Side-chain replacements in a nanobody against chloroplastic 2-C-methyl-D-erythritol 2,4-cyclodiphosphate synthase

The target is chloroplastic 2-C-methyl-D-erythritol 2,4-cyclodiphosphate synthase from Streptophytina, with the sequence: MATSSTQLLLSSSSLFHSQITKKPFLLPATKIGVWRPKKSLSLSCRPSASVSAASSAVDVNESVTSEKPTKTLPFRIGHGFDLHRLEPGYPLIIGGIVIPHDRGCEAHSDGDVLLHCVVDAILGALGLPDIGQIFPDSDPKWKGAASSVFIKEAVRLMDEAGYEIGNLDATLILQRPKISPHKETIRSNLSKLLGADPSVVNLKAKTHEKVDSLGENRSIAAHTVILLMKK

The starting nanobody, numbered sequentially along the chain like the target, is: QVQLVETGGGLVQPGGSLRLSCTASGFTFSIHHMTWYRQAPGKQRELVAVIAAVLGSTNYTDSVRGRFTISRDNTKNMVYLQMNSLKPEDTAVYYCNVVGFDSWGQGTQVTVSS

Here is the predicted structure of the unmutated complex.
């Protein structure tokens, strides 16, 4: 029940003065206040709208082929996040690569959590609607389509807006299978799909220390941060 | 509506080869991942092979790796399974399928017996 249907998902990127004192500057501190860490500023991931009623019913929406950011910046940052349930009987596809495992993503899409979050990171950097709004699974054109197709469309939109990839750093979170044997293949394929030099595409994989659905091999997640550069 | 038609099955001796074909229609074939599954008598359907759309990455269940090859032809909307060095445990009905859809054809019977 945790994830609704696909579509997925998209579409497209978060110490010490070191003292705590009552009268700060009179205090010669020697006794000086030891700086406590400030409350961290955290960037919360925006939940991707998995098919909100408005976005999933968008069979009459215009194509988002020519929307441009209203403010032109030399650099733009995007972030993406995606999570999918793992179930037996489904193939596991990550970064366009089929990975051997006894379960895969139960979804109306291919469940490629990495590509989904990369698409959302690109779209977010461009100020465009997320993957679920641009590629709704209610549209027969996108239903069941490979997530590599969404990457290619996101890249086309990025090019139309006058941007290219600066660099990208992605984290994949899953308990099993081990990703290390596949990591370079995934990274290489992602670079090919993006049309980006492999040196600007980084991929990390982490377990979740056996905590929650991620740590219990019942789900898989990804995060991506991307920097776009004006051409 | 998705339609899948599997052909190419038959009776073959151990060590033999067969090539299965699947003709697909009712969707944009070139942008979908394609799979082969098999179901032996009394067993659940199991994934055998997958071929990704776009970049064409393939993978196989361990029992067939190195013996079976999945391929696709986007101009003909076809997916293939070349099966070499067949063993009695490969006996099953073979089905192609589209990732993300719950649509199945009739399948094609493969029987490997000595």
């Amino acid at each position: 029940m945790a994830t609704s249907s696909t579509q997925l998902l998209l579409s497209s990127s978060s110490l010490f003065h070191s003292q705590i004192t009552k009268k700060p500057f009179l205090l010669p501190a020697t006794k000086i206040g030891v700086w406590r860490p400030k409350k961290s500023l955290s960037l919360s991931c925006r939940p991707s709208a998995s098919v909100s009623a408005a976005s999933s019913a968008v069979d009459v929406n215009e194509s988002v082929t020519s929307e441009k950011p209203t403010k032109t910046l030399p650099f733009r940052i995007g972030h993406g996040f995606d999570l999918h349930r793992l179930e037996p009987g489904y193939p596991l596809i990550i970064g366009g690569i089929v990975i051997p495992h006894d379960r895969g993503c139960e979804a109306h899409s291919d469940g490629d959590v990495l590509l989904h979050c990369v698409v959302d990171a690109i779209l977010g950097a461009l100020g465009l609607p997320d993957i679920g709004q641009i590629f709704p699974d209610s549209d027969p054109k996108w239903k069941g389509a490979a997530s590599s197709v969404f990457i290619k469309e996101a890249v086309r939109l990025m090019d139309e807006a006058g941007y290219e990839i600066g660099n990208l750093d992605a984290t994949l979170i899953l308990q099993r299978p081990k990703i290390s044997p596949h990591k370079e293949t995934i990274r290489s394929n992602l670079s090919k799909l993006l049309g980006a030099d492999p040196s600007v595409v980084n991929l990390k994989a982490k377990t979740h220390e056996k905590v929650d659905s991620l740590g219990e091999n019942r789900s898989i997640a990804a995060h991506t941060v991307i920097l776009l550069m004006k051409k | 509506q998705v339609q899948l038609v599997e052909t190419g099955g038959g009776l073959v001796q151990p060590g033999g080869s067969l090539r299965l074909s699947c003709t697909a229609s009712g969707f944009t074939f070139s942008i979908h991942h394609m799979t082969w599954y098999r179901q032996a008598p009394g067993k659940q359907r199991e994934l055998v092979a997958v071929i990704a759309a776009v970049l064409g990455s393939t993978n196989y269940t361990d029992s067939v790796r190195g013996r079976f090859t999945i391929s696709r032809d986007n101009t003909k909307n076809m997916v293939y399974l070349q099966m070499n060095s067949l063993k009695p445990e490969d006996t099953a009905v073979y089905y192609c399928n589209v990732v993300g859809f719950d649509s199945w054809g009739q399948g094609t019977q493969v029987t490997v017996s000595s």

All structures and outcomes here are computational predictions, untested by experiment.

The first candidate, containing I31Y+N59V+F101Y, is predicted to bind about as tightly as the starting design, which is retained. In CDR1, Tyr31 keeps the contacts of isoleucine and also reaches target Lys141 and Trp142. In CDR3, Tyr101 adds a hydrogen bond to the backbone of target Lys143. In CDR2, however, Val59 loses the hydrogen bond to the target Val98 backbone and the contact with target Pro100. The pose shifts, and gains and losses may cancel.

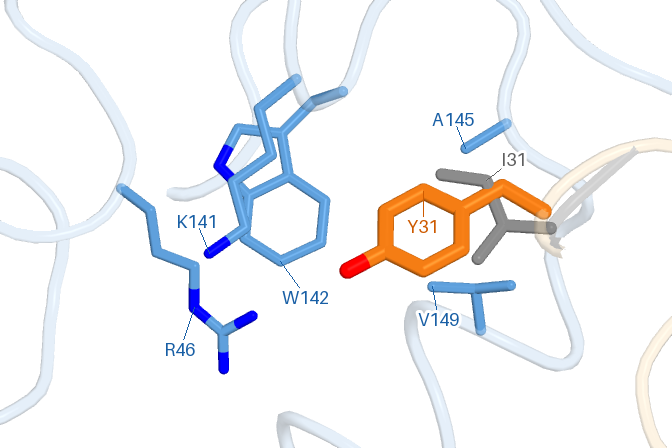
I31Y near target Lys141, Trp142, Ala145 and Val149, with the old binder overlaid on the new pose (old side chain gray, new one orange, target residues blue). Each close-up shows one of several predicted models, with close polar atoms joined by dashes; only those that persist from model to model count as bonds in the text.

The predicted effect of S57E on binding is a reduction, so the starting design stays. This CDR2 position trades its contact with target Ile97 for a salt bridge to target Lys192. The binder moves, separating its His33 from target Ile93 and its Val99 from target Pro91. An exposed ion pair, which competes with water, may be poor compensation for these nonpolar contacts.

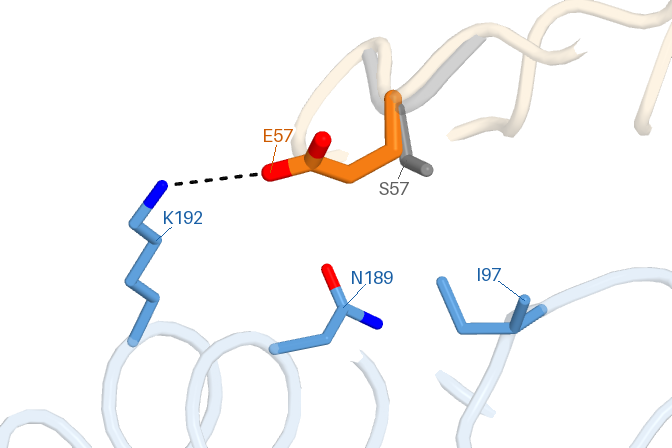
S57E with target Ile97, Asn189 and Lys192, the old binder overlaid on the new pose.

Modelled binding after H33N+V54D+F101L is better than that of the starting design, and this candidate becomes the best design so far. The smaller Asn33 in CDR1 gives up target Ala146 but still touches target Ile93 and hydrogen bonds to target Asp110. Asp54 in CDR2 replaces nonpolar contact with target Ser148 and Lys152 by a hydrogen bond to the serine. Leu101 settles against target Lys143 and Gly144, which phenylalanine only grazed. Each could suit the local surface better, but their contributions cannot be separated.

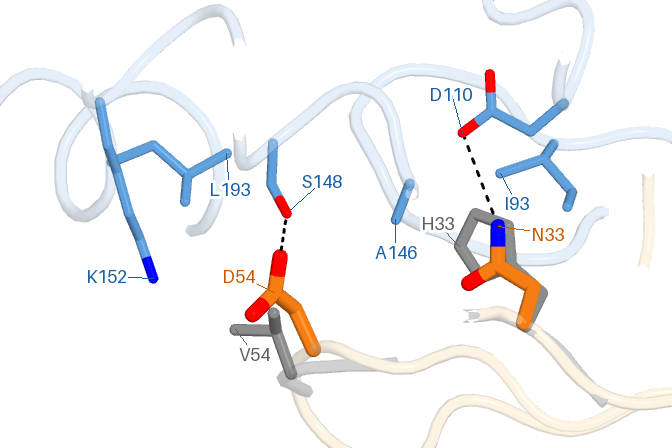
H33N+V54D with target Ile93, Asp110, Ala146, Ser148 and Lys152, the old binder overlaid on the new pose.

The sequence containing H32Y+S57V+V99S is expected to bind far more loosely than the best design so far and is discarded. No reliable complex emerges, so only the former contacts can be described. Binder His32 hydrogen bonds to the backbone of target Lys143 and Gly144, binder Ser57 to that of target Val98, and Val99 in CDR3 rests on target Pro91 and Asp110. Losing the imidazole, the hydroxyl or the valine's nonpolar surface could each be responsible.

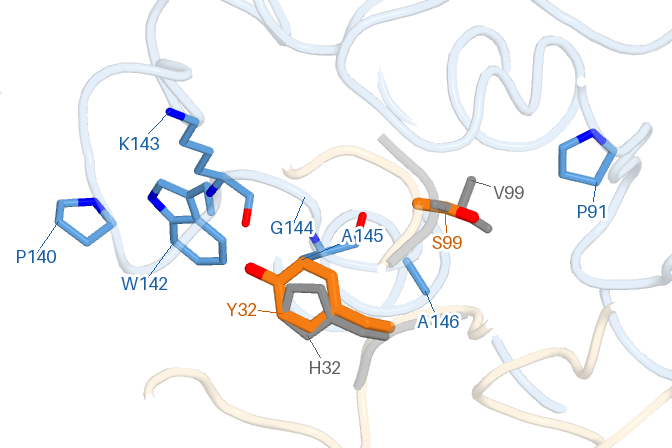
H32Y+V99S near target Pro91 and Lys143 to Ala146, the variant overlaid on the earlier design's pose.

The computed effect of I31Y+L55G+L101Y is roughly neutral, and the best design so far is unchanged. In a shifted pose, Tyr31 adds contact with target Ala145 and preserves the main-chain hydrogen bond to target Ala146. Gly55 in CDR2 has no side chain to reach target Asn189, while Tyr101 exchanges leucine's packing for a hydrogen bond to the target Lys143 backbone. Tyrosine again seems tolerated at binder positions 31 and 101, without evident benefit.

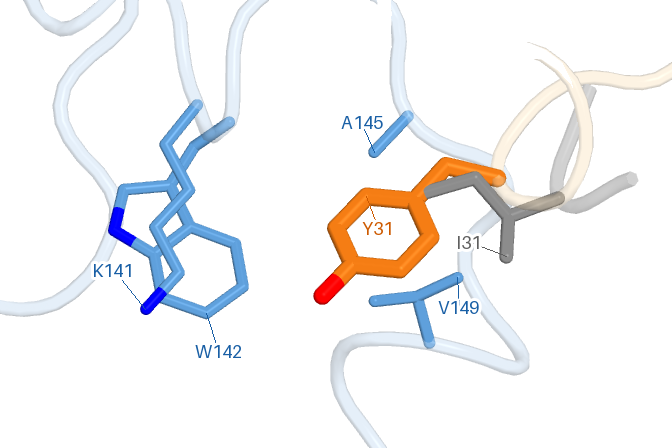
I31Y with target Lys141, Trp142, Ala145 and Val149.

Predicted binding after N33A+V50L+V99T is far worse than that of the best design so far, and the candidate is dropped. It cannot be placed on the target with confidence. Ala33 cannot make asparagine's side-chain hydrogen bond to target Asp110. Leu50 in CDR2 enlarges a side chain that lay against target Pro91 and Val98, and Thr99 brings a hydroxyl to another contact with that proline. Any of these might disrupt the fit.

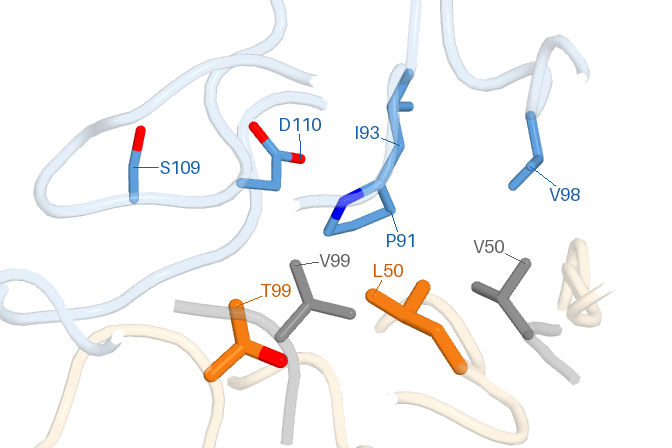
V50L+V99T with target Pro91, Ile93, Val98, Ser109 and Asp110.

The candidate containing D54N is modelled as binding with essentially unchanged tightness, so Asp54 is kept. Asparagine still touches target Ser148 but no longer hydrogen bonds to it. Neither that bond nor the negative charge appears essential in this setting, perhaps because the similarly sized amide covers the same surface.

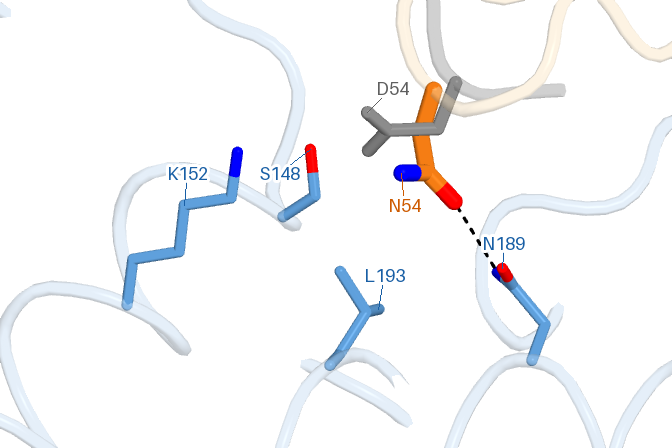
D54N with target Ser148, Lys152, Asn189 and Leu193.

The expected effect of N59K on binding is a large reduction, and it is not adopted. Lys59 lies against target Val98 and Pro100 as asparagine did, although binder Ser57 loses touch with target Ile97. That small difference hardly explains the outcome. A long, positively charged side chain may be unsuitable here.

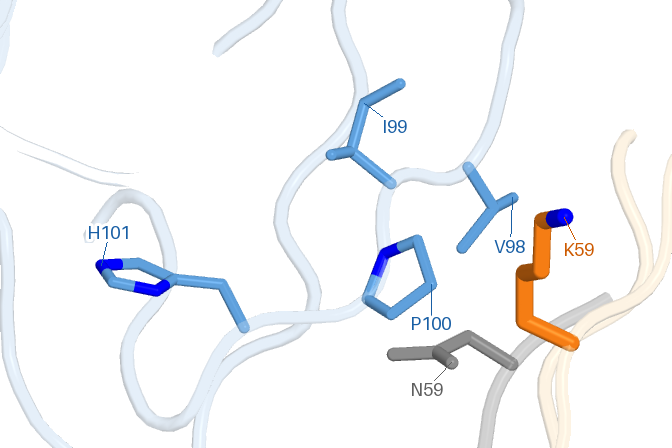
N59K beside target Val98 to His101.

Computed binding after G56D+N59D is better than that of the best design so far, and both replacements are carried forward. Asp56 in CDR2, like the glycine before it, has no persistent target contact, and Asp59 remains against target Val98 and Pro100. A shift in pose brings binder Leu55 onto target Ile97. Given the lysine result, a preference for negative over positive charge is plausible, but no salt bridge appears and neither aspartate is tested alone.

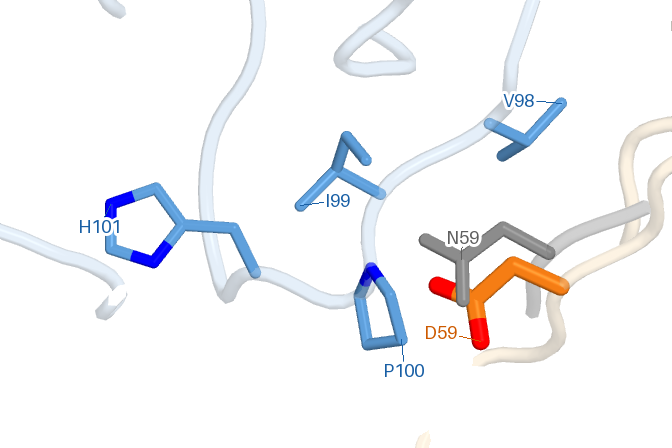
N59D beside target Val98 to His101.

The sequence containing F29L+H32F+S57Y is predicted to bind much more loosely than the best design so far and is set aside. CDR1 position 29 makes no lasting contact before or after. Phe32 still covers target Gly144 and Ala145, but its nonpolar ring cannot reproduce histidine's hydrogen bonds to their backbone. Tyr57 loses serine's hold on target Ile97 and Val98, and the binder adopts a different pose. Both histidine and serine may help fix its orientation.

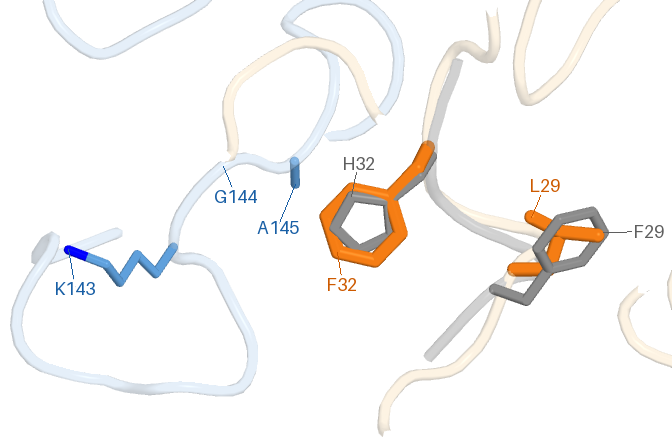
F29L+H32F with target Lys143, Gly144 and Ala145, the old binder overlaid on the new pose.

The modelled effect of S30D+N33M+A53Y is a large reduction in binding, leaving the best design so far in place. CDR1 position 30 stays without a steady partner. Met33 touches target Gly96 as well as Ile93, and Tyr53 in CDR2 reaches target Ser148, whereas alanine only brushed target Ala146. The pose shifts, and framework Leu47 leaves target Gly89. The added bulk may displace the binder, though the contacts do not identify a cause.

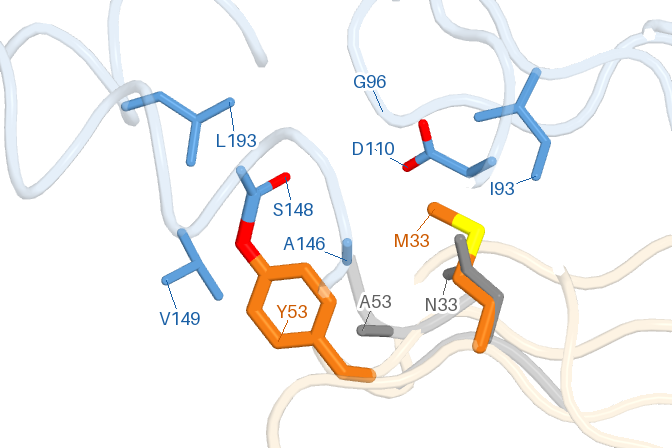
N33M+A53Y with target Ile93, Gly96, Asp110, Ala146 and Ser148.

Expected binding after V50W is far worse than that of the best design so far, so Val50 is retained. Tryptophan keeps target Val98 and gains target Ile93 but abandons target Pro91. As the pose shifts, binder Asn33 loses target Ile93, and binder Leu55 loses target Ile97 and Asn189. Although this patch is hydrophobic, the indole is probably too large for it and pushes neighbouring residues away.

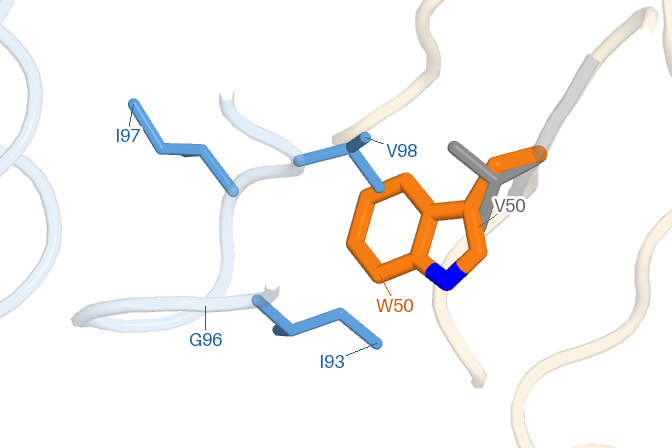
V50W with target Ile93, Gly96, Ile97 and Val98, the old binder overlaid on the new pose.

The candidate containing S30F+I31L+G100Y is computed to bind far more loosely than the best design so far and is not kept. Phe30 finds no stable partner, and Leu31 reproduces isoleucine's contacts. In CDR3, where glycine only skimmed the target, Tyr100 lies against target Tyr90, Pro91, Cys105, Ser109 and Asp110 and hydrogen bonds to the target backbone. However, the binder shifts, its His32 loses the hydrogen bond to target Gly144, and its Leu47 and Leu55 lose target Gly89 and Ile97, respectively. The new contacts seem to come at the expense of established ones.

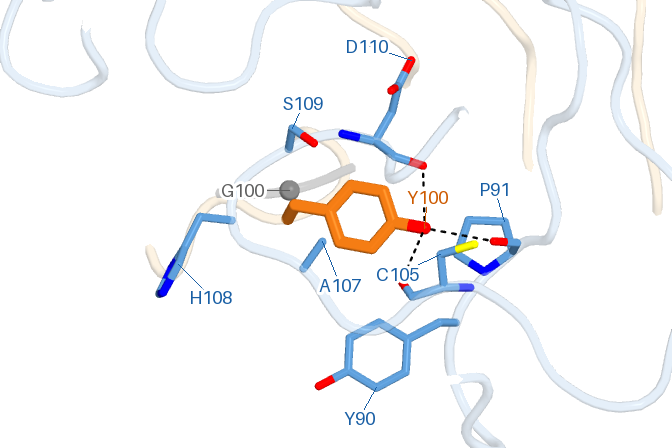
G100Y with target Tyr90, Pro91, Cys105 and Ala107 to Asp110.

The predicted effect of A53L on binding is an improvement, making this the best design so far. Leucine turns alanine's marginal touch on target Ala146 into close packing, and in the adjusted pose binder Asp54 gains a hydrogen bond to target Asn189. A medium-sized aliphatic side chain probably fills spare room here, where the bulkier tyrosine may not have fitted.

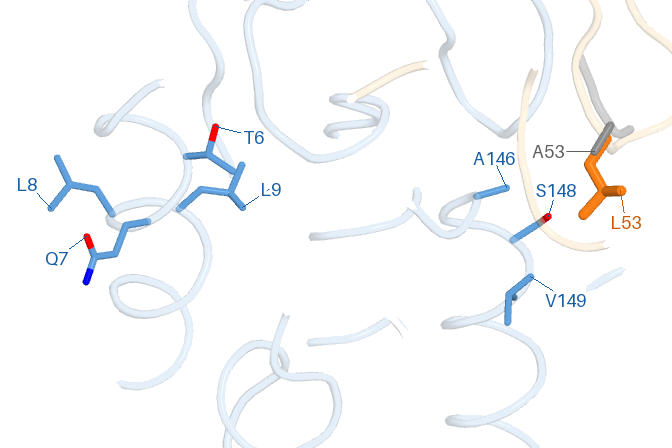
A53L with target Ala146, Ser148, Val149 and Thr6 to Leu9.

Modelled binding after I31S+D59P+G100D is far worse than that of the best design so far, and the candidate is discarded. Ser31 keeps the main-chain bond to target Ala146 but loses target Ala145 and Val149. Pro59 lets go of target Val98 and Pro100. Asp100 meets target His108 and hydrogen bonds to the target Ser109 backbone, yet in the shifted pose binder Asn33 leaves target Ile93 and binder Ser57 loses its bond to target Val98. These scattered losses plausibly outweigh the gain.

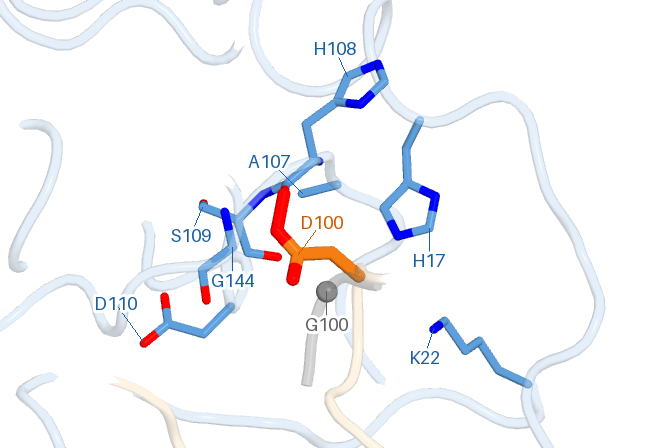
G100D near target Ala107 to Asp110, the old binder overlaid on the new pose.

The best design overall carries H33N+A53L+V54D+G56D+N59D+F101L. It has a confidently modelled interface and is predicted to bind far better than the starting design. Its sequence is: QVQLVETGGGLVQPGGSLRLSCTASGFTFSIHNMTWYRQAPGKQRELVAVIALDLDSTDYTDSVRGRFTISRDNTKNMVYLQMNSLKPEDTAVYYCNVVGLDSWGQGTQVTVSS

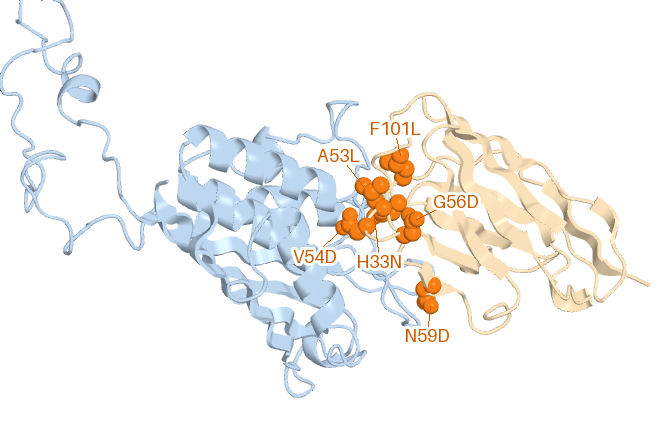
The final complex, with the target pale blue, the binder pale orange and side chains differing from the start as orange spheres.

Against this target, the predictions favor compact nonpolar side chains combined with hydrogen bonds to exposed loop backbone. Binder Leu47, Val50, Leu55 and Val99 cover the hydrophobic patch of target Pro91, Ile93, Ile97 and Val98, while binder Ile31, Leu53 and Leu101 meet target Lys143 to Ala146 and Val149. Hydrogen bonds run from binder His32 to the backbone of target Lys143 and Gly144, from binder Tyr37 to that of target Gly89, and from binder Ser57 to that of target Val98. Short polar or acidic side chains are favored at binder position 33, facing target Asp110, at 54, facing target Ser148 and Asn189, and at 59, beside target Val98 and Pro100.

The clearest predicted liabilities, each tested alone, are tryptophan at binder position 50, glutamate at 57 and lysine at 59. Combined replacements also argue, less directly, for keeping binder His32, Asn33, Val99 and Gly100. Throughout, the predictions disfavor new contacts that displace the binder from the hydrophobic patch or break its hydrogen bonds to the target backbone.